The starting design was a nanobody set against a largely helical face of a Mor transcription activator domain-containing protein.

Target sequence: MDINDLKQVDISQLPHSLQRLIDCIGVEHAYHLTCLYGGRPKYIPKHPQRTALAKHLPREALERLIERFAGLALEIPKADHFCRQLRNRQIQEESSKGSSRSELADKYGLSLRQIGNIRRQEAGASADCT

Starting nanobody: EVQLVESGGGLVQPGGSLRLSCAASGGTSILPVLGWFRQAPGKEREFVAAIITLIGSTAYADSVKGRFTISADNSKNTAYLQMNSLKPEDTAVYYCAKINNGEADDWGQGTLVTVSS

The two are predicted to dock like this:
């Protein structure tokens, strides 16, 4: 599991504030900000030179963020929203390899009902689409 | 609730090496940010190193830069602290913790590292 697995996240199931952030700066940079600042509003300054955000975002992403959100306290959700989806995909993979519902429930600290629900969820979009 | 378990501590001579492990279980199986801290006898707990696990971005206390390396194995939900060129002043109980918005919580029980001849 690595940063490329974020491409498999279903963005439509994330909070709207996170969806807007992803639309602005992309999923990898949005994930990075949820790790650093998640769970609290983050003020977006008007001037790129005056912010610690410049240490964590490339210039182009920072400029888009400022252009869209400058002067606002931006709601940045916790990284947990991504982690739950990545966890669920891992459960689906282990289930397809033969792990039982009881084994998965014990491993992930979830109920049998929750494991059953996760196993029934659709896989991501078809790779054939362009 | 995530549970963190440290291991790999022990007695080592100055100049030696140790590798500490921090295994995470429960809660979400992925810790976005994990940190190592240490507390020497009679001192406050101090930051050692941190990693953003999916990105691989790291930060280190100045006192350990160049000697310690933090890494993560996301398939095992485990982080490691490789400690090289150990000094007597590295003697401490080492803790791992979940970091959220710059604050550490969900501490492990700690593992003792003693650097002495």
């Amino acid at each position: 599991m690595d940063i490329n697995d974020l491409k498999q996240v279903d963005i439509s199931q994330l909070p709207h504030s996170l969806q807007r952030l992803i639309d602005c700066i992309g999923v990898e940079h949005a994930y990075h900000l949820t790790c650093l600042y998640g769970g609290r509003p983050k003020y977006i300054p008007k001037h790129p030179q005056r912010t610690a955000l410049a240490k964590h975002l490339p210039r182009e992403a920072l400029e888009r963020l400022i252009e869209r959100f400058a002067g606002l306290a931006l709601e940045i959700p916790k990284a947990d929203h991504f982690c739950r989806q990545l966890r669920n995909r891992q459960i689906q993979e282990e289930s397809s390899k033969g792990s039982s519902r009881s084994e998965l429930a014990d491993k992930y600290g979830l109920s049998l009902r929750q494991i059953g629900n996760i196993r029934r969820q659709e896989a991501g979009a078809s790779a054939d689409c362009t | 609730e995530v549970q963190l378990v440290e291991s790999g501590g022990g007695l080592v001579q100055p100049g030696g090496s140790l590798r500490l492990s921090c295994a995470a279980s429960g809660g979400t199986s992925i810790l976005p940010v994990l940190g190592w801290f240490r507390q020497a006898p009679g001192k406050e707990r101090e930051f050692v190193a941190a990693i953003i696990t999916l990105i691989g971005s790291t930060a280190y206390a100045d006192s350990v830069k160049g000697r310690f390396t933090i890494s993560a194995d996301n398939s095992k939900n485990t982080a490691y602290l490789q400690m090289n060129s150990l000094k007597p002043e590295d003697t401490a109980v080492y803790y791992c913790a979940k970091i959220n918005n710059g604050e550490a919580d969900d501490w492990g029980q700690g593992t003792l590292v003693t650097v002495s001849s």

Residues are numbered sequentially along each chain, not by an antibody scheme. In CDR1, the binder's Ile30 and Pro32 flanked the target's Cys83, while Val33 rested on Cys35. CDR2 laid Ile52, Leu54 and Ile55 over the target's N-terminus and its helix from Tyr31 to Leu36. Framework Asn74 hydrogen-bonded to the target's Met1 backbone, and CDR3's Asn101 met Tyr37. All structures and outcomes here are unverified computational predictions, not measurements.

## Step 1: Ile30Ala

The binder's Ile30 packed against the target's Met1, Cys83 and Leu86. Per the model, Ile30Ala probably impaired recognition of the target. The variant could not be placed reliably, perhaps because a methyl group left this nonpolar patch underfilled. Ile30 stayed.

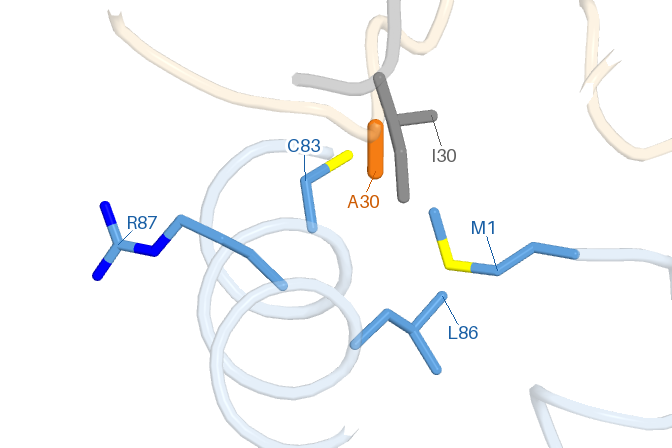
Ile30Ala, with the old side chain gray, the new one orange, and target Met1, Cys83, Leu86 and Arg87 blue. Throughout, dashed lines are the polar contacts of just the one model drawn; some don't hold up in repeat predictions, and the text doesn't count them.

## Step 2: Thr28Leu, Ser29Val, Asn101Gly

Thr28 had no consistent contact, Ser29 grazed the target's Arg87 and Tyr108, and Asn101 lay against Tyr37. With all three swapped, the predicted interaction gained strength over the starting design. Leu28 now packed on the target's Asp80 and Arg84, and Val29 on Tyr108, while Gly101 only skimmed the surface. Extra CDR1 packing may explain the gain, though no swap was isolated. All three were kept.

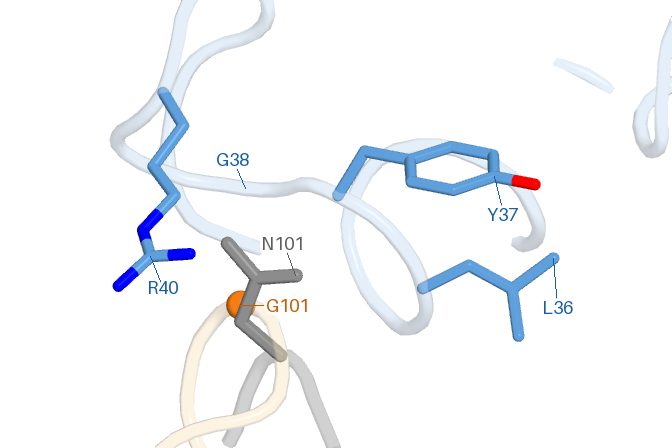
Asn101Gly beside target Leu36, Tyr37, Gly38 and Arg40.

## Step 3: Leu54Ile

Leu54 sat against the target's Met1, Asp2 and Tyr31. Relative to the best design so far, Leu54Ile made a poorer predicted binder. Isoleucine retained those partners and added Leu6, and neighboring binder residues gained contacts too, so the contacts did not explain the decline. Leucine remained.

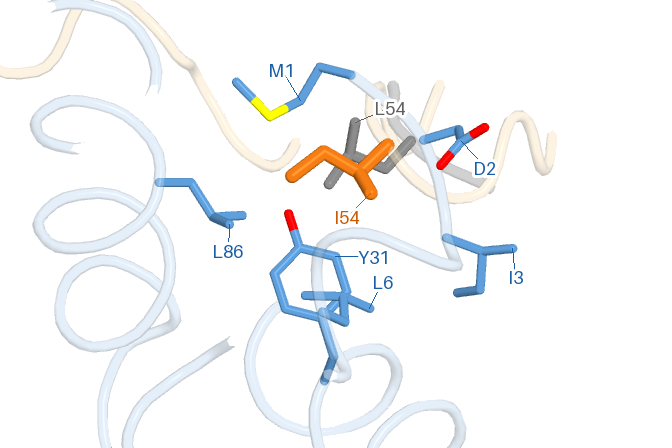
Leu54Ile among target Met1, Asp2, Leu6 and Tyr31.

## Step 4: Leu54Ala

Leu54Ala shortened the same side chain lying on the target's Met1, Asp2 and Tyr31. In the computational screen, it was predicted to weaken binding greatly. Alanine touched the target's Met1 and Ile3 but lost Asp2 and Tyr31, and the binder's Leu28 left Arg84. It was probably too short to span the site, and was discarded.

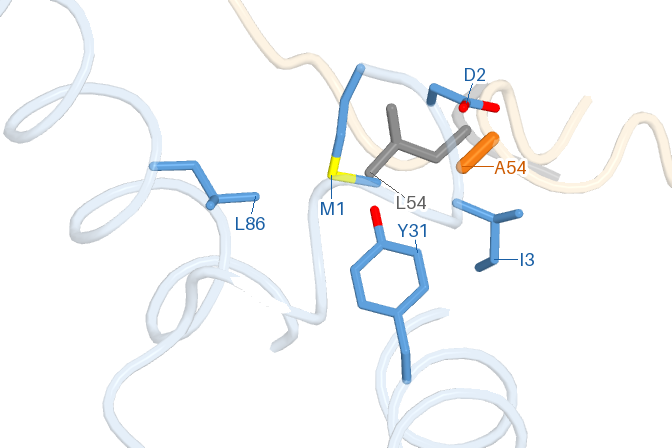
Leu54Ala near target Met1, Asp2, Ile3 and Tyr31.

## Step 5: Val29Ile, Leu31Val

Val29 leaned on the target's Tyr108, whereas the binder's Leu31 had no lasting contact. Introducing both swaps gave a predicted improvement in binding. Ile29 reached the target's Arg87 as well as Tyr108, and Val31 still had no steady partner. The longer reach may have helped, but so might an indirect effect of Val31 on the loop. Both went forward.

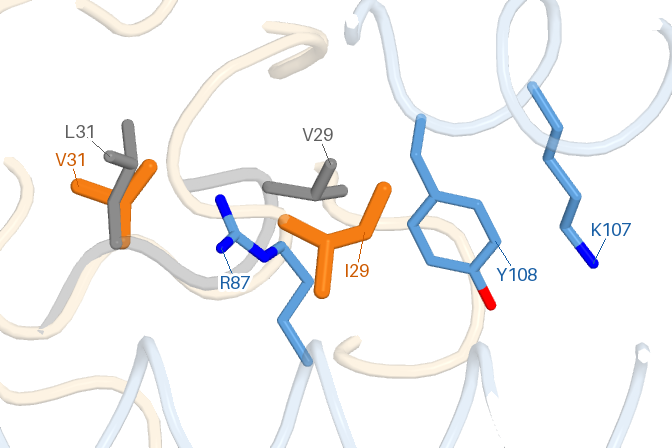
Val29Ile and Leu31Val, with target Arg87, Lys107 and Tyr108.

## Step 6: Gly27Phe, Ile30Thr, Gly101Tyr

Gly27's backbone hydrogen-bonded to the target's Arg87, Ile30 covered Met1, Cys83 and Leu86, and Gly101 brushed Cys35 through Gly38, plus Arg40. The model estimated that these swaps sharply diminished binding.

Tyr101 packed on the target's Gly38 and Lys78 and hydrogen-bonded with Arg40 and Ala79. However, Phe27 found no stable partner, and Thr30 traded Cys83 and Leu86 for a backbone hydrogen bond to Tyr31. The binder's Ile29 and Pro32 also lost packing. Loosening CDR1 probably outweighed the gains, and none of the swaps was kept.

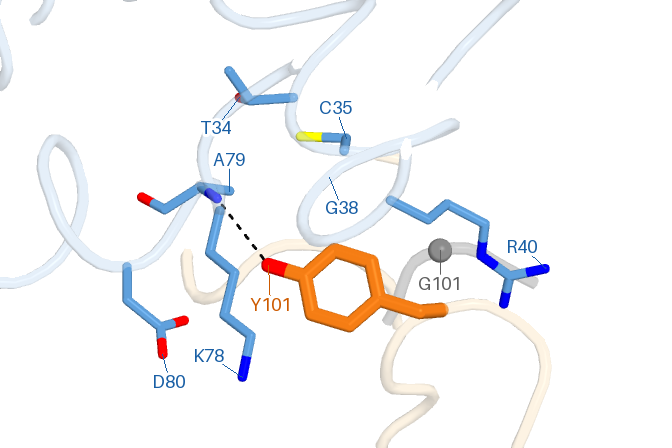
Gly101Tyr beside target Gly38, Arg40, Lys78 and Ala79.

## Step 7: Leu54Ile

Leu54, still against the target's Met1, Asp2 and Tyr31, was again swapped for isoleucine, now in the updated design. Per the model, this probably left recognition intact. Ile54 added the target's Ile3 and Leu6, while the binder's Ile29 lost Arg87. The contrast with step 3 suggested that tolerance depended on the surrounding sequence. Leucine was retained.

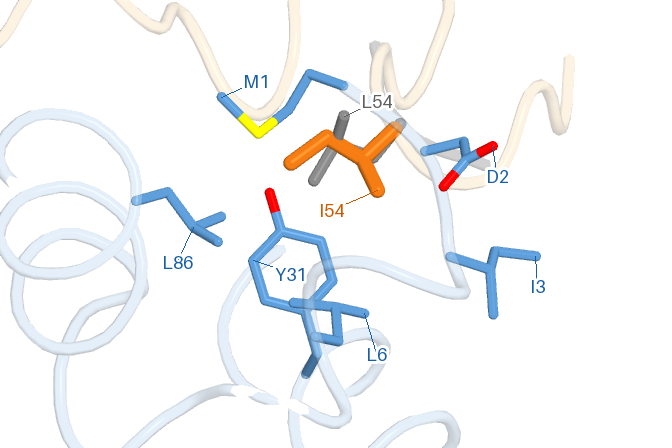
Leu54Ile with target Met1, Asp2, Ile3, Leu6 and Tyr31.

## Step 8: Asn100Glu

In CDR3, Asn100 rested against the target's Lys78. The Asn100Glu variant's modelled interaction gained strength over the best design so far. Glutamate kept that contact, and the binder's Asn74 gained packing on Met1. Attraction to the positive lysine plausibly outweighed repulsion from the target's nearby Asp80. The swap was adopted.

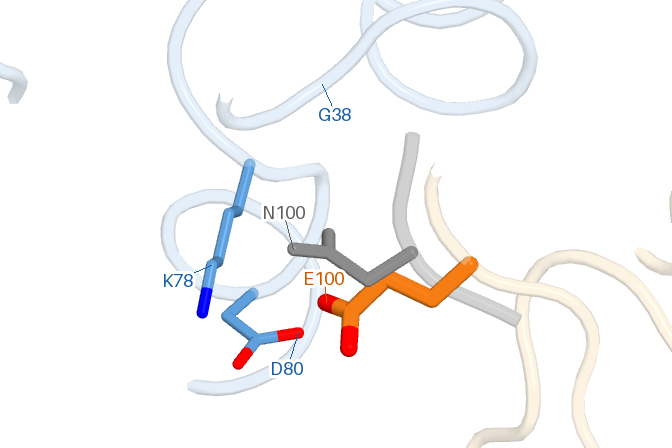
Asn100Glu near target Lys78 and Asp80.

## Step 9: Leu28Tyr, Leu54Met

Leu28 lay along the target's Asp80, Cys83, Arg84 and Arg87, and Leu54 on Met1, Asp2 and Tyr31. Together, the swaps made a poorer predicted binder than the best design so far. Tyr28 moved to the target's Lys107 and Tyr108, while Met54 gained Leu6 and Leu86 but lost Met1, as did the binder's Asn74. Either rearrangement could have been costly, and both leucines stayed.

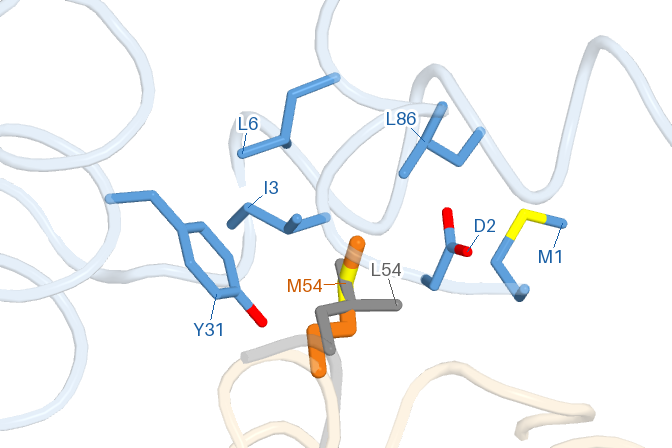
Leu54Met among target Met1, Asp2, Leu6, Tyr31 and Leu86.

## Step 10: Gly27Asp, Gly102Asp

Gly27 now lightly touched the target's Arg87 and Tyr108, and Gly102 had no regular partner. The two aspartates were predicted to weaken binding greatly. Yet Asp27 made a backbone hydrogen bond to the target's Arg87, and Asp102 a salt bridge with Arg40. These contacts did not explain the loss, though the loops may have needed glycine's conformational freedom. Both glycines remained.

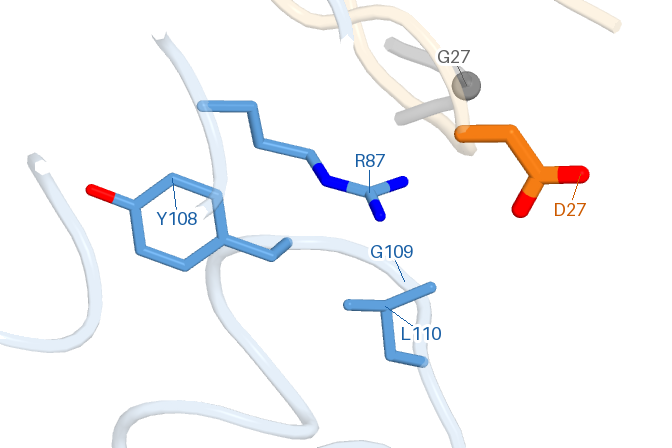
Gly27Asp beside target Arg87 and Tyr108.

## Step 11: Leu28Met, Leu54Ala

Leu28 still packed along the target's Asp80, Cys83, Arg84 and Arg87, and Leu54 against Met1, Asp2 and Tyr31. Introducing these swaps brought a steep decline in predicted binding, with no trustworthy arrangement of the complex. Ala54 had already fared badly alone, so methionine's share was unclear. Neither was kept.

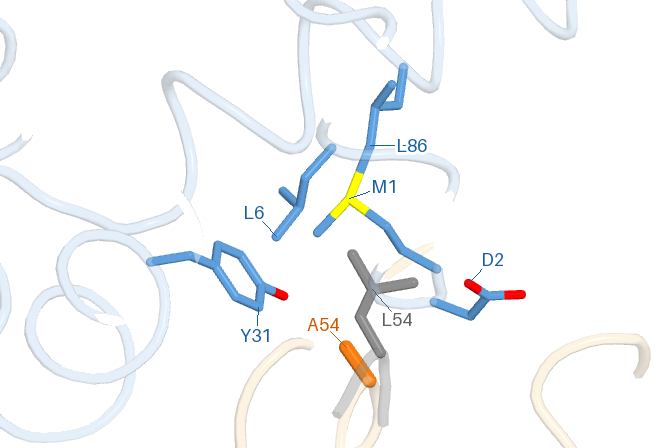
Leu54Ala near target Met1, Asp2 and Tyr31.

## Step 12: Pro32Ala, Gly101Arg

Pro32 nestled against the target's Ala79 and Cys83, and Gly101's backbone now hydrogen-bonded to Arg40. The model estimated that the pair greatly diminished binding, and it gave no dependable pose. Losing proline may have relaxed CDR1, or arginine may have been repelled by the target's Arg40 and Lys78. Both swaps were dropped.

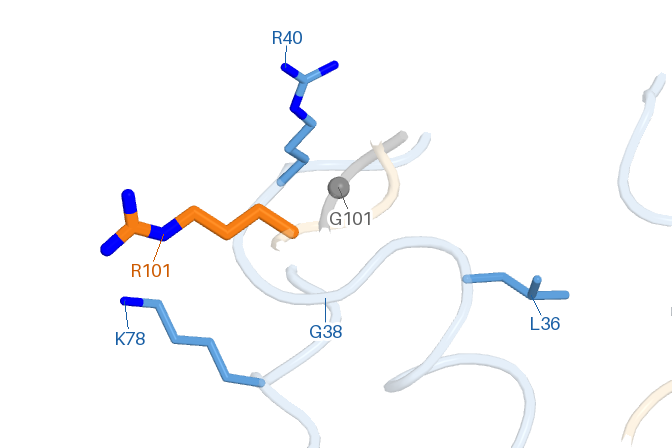
Gly101Arg with target Gly38, Arg40 and Lys78.

## Step 13: Ile30Met, Pro32Phe

Ile30 and Pro32 shared the target's Cys83, with Ile30 also on Met1 and Leu86, and Pro32 on Ala79. Per the model, these swaps probably impaired recognition severely. The variant's position was uncertain. Both replacements were hydrophobic, suggesting that shape mattered as well, and neither went forward.

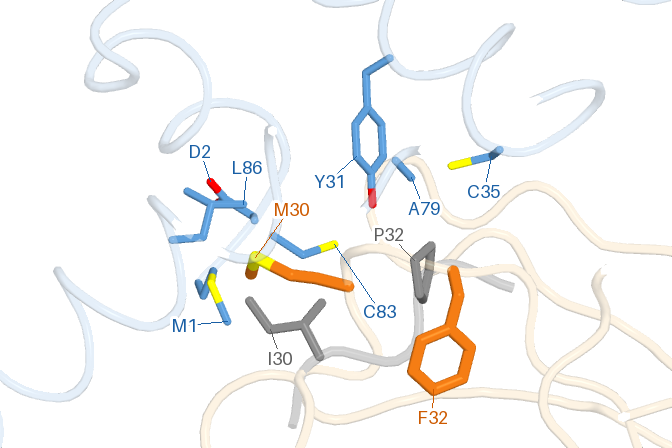
Ile30Met and Pro32Phe laid onto the earlier design's pose, with target Met1, Ala79, Cys83 and Leu86.

## Step 14: Leu54Met

Leu54, on the target's Met1, Asp2 and Tyr31, was swapped for methionine alone. The predicted interaction lost much strength against the best design so far. Met54 gained the target's Ile3 and Leu6 but again lost Met1, while the binder's Asn74 lost packing on Met1 and Leu28 on Arg84. The longer side chain may have shifted how the binder sat. Leucine stayed.

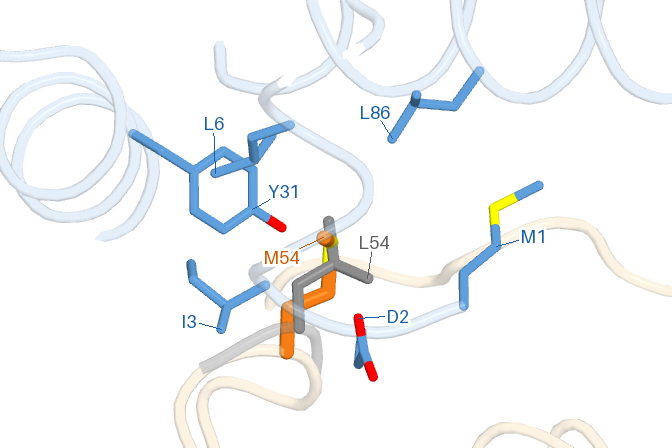
Leu54Met with target Met1, Asp2, Ile3, Leu6 and Tyr31.

## Step 15: Pro32Met

Pro32 lay against the target's Ala79 and Cys83. Relative to the best design so far, Pro32Met made a far poorer predicted binder, which could not be positioned with confidence. This lone swap suggested that proline's compact ring, or its restraint on the backbone, mattered. Proline was retained.

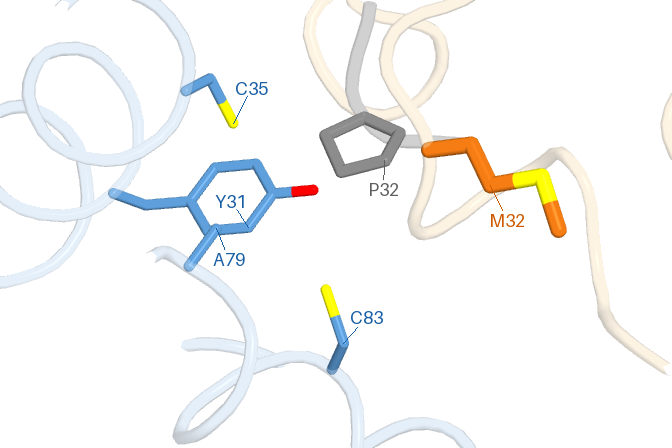
Pro32Met near target Ala79 and Cys83.

## Step 16: Ile29Trp, Gly101Asn

Ile29 now touched the target's Lys107 and Tyr108, and Gly101 bonded through its backbone to Arg40. Together, the swaps were predicted to strengthen binding. Trp29 covered the target's Arg87, Lys107 and Tyr108, aromatic and cationic neighbors well suited to an indole ring. The restored Asn101 packed on Tyr37 and Arg40 and hydrogen-bonded to Gly38's backbone. Either or both may have helped, and both were kept.

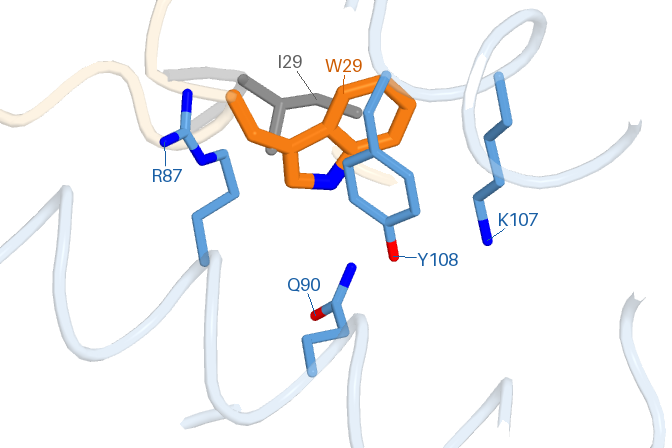
Ile29Trp beside target Arg87, Lys107 and Tyr108.

## What the predictions favor

The design from step 16 was the best overall, with a confidently modelled interface and far better predicted binding than the start. It differed by Thr28Leu, Ser29Trp, Leu31Val and Asn100Glu.

Final nanobody: EVQLVESGGGLVQPGGSLRLSCAASGGLWIVPVLGWFRQAPGKEREFVAAIITLIGSTAYADSVKGRFTISADNSKNTAYLQMNSLKPEDTAVYYCAKIENGEADDWGQGTLVTVSS

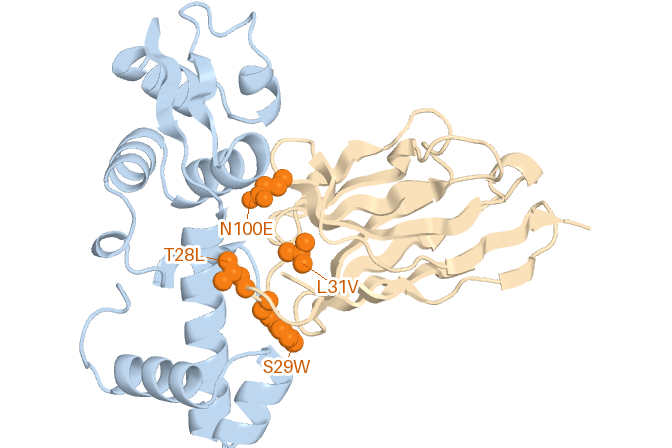
The final complex, with the target pale blue, the binder pale orange, and side chains that differ from the start as orange spheres.

The predictions favored a closely fitted hydrophobic center: the binder's Ile30 and Pro32 around the target's Cys83, and Leu54 against Met1, Asp2 and Tyr31. The binder's Val33, Ile52, Ile55 and Asn74 also contributed contacts but were never varied.

Around that center, they favored an acid at binder position 100, where glutamate formed a salt bridge with the target's Lys78 in the final model. With less certainty, because these swaps came in groups, they favored leucine at 28 along the target's Asp80 to Arg84, a large nonpolar side chain at 29 against Arg87 and Tyr108, and asparagine or glycine at 101.

They argued against shrinking Ile30 or Leu54, lengthening Leu54, replacing Pro32 and, tentatively, replacing Gly27 or Gly102. New contacts alone did not ensure better predicted binding, so preserving the central fit came first.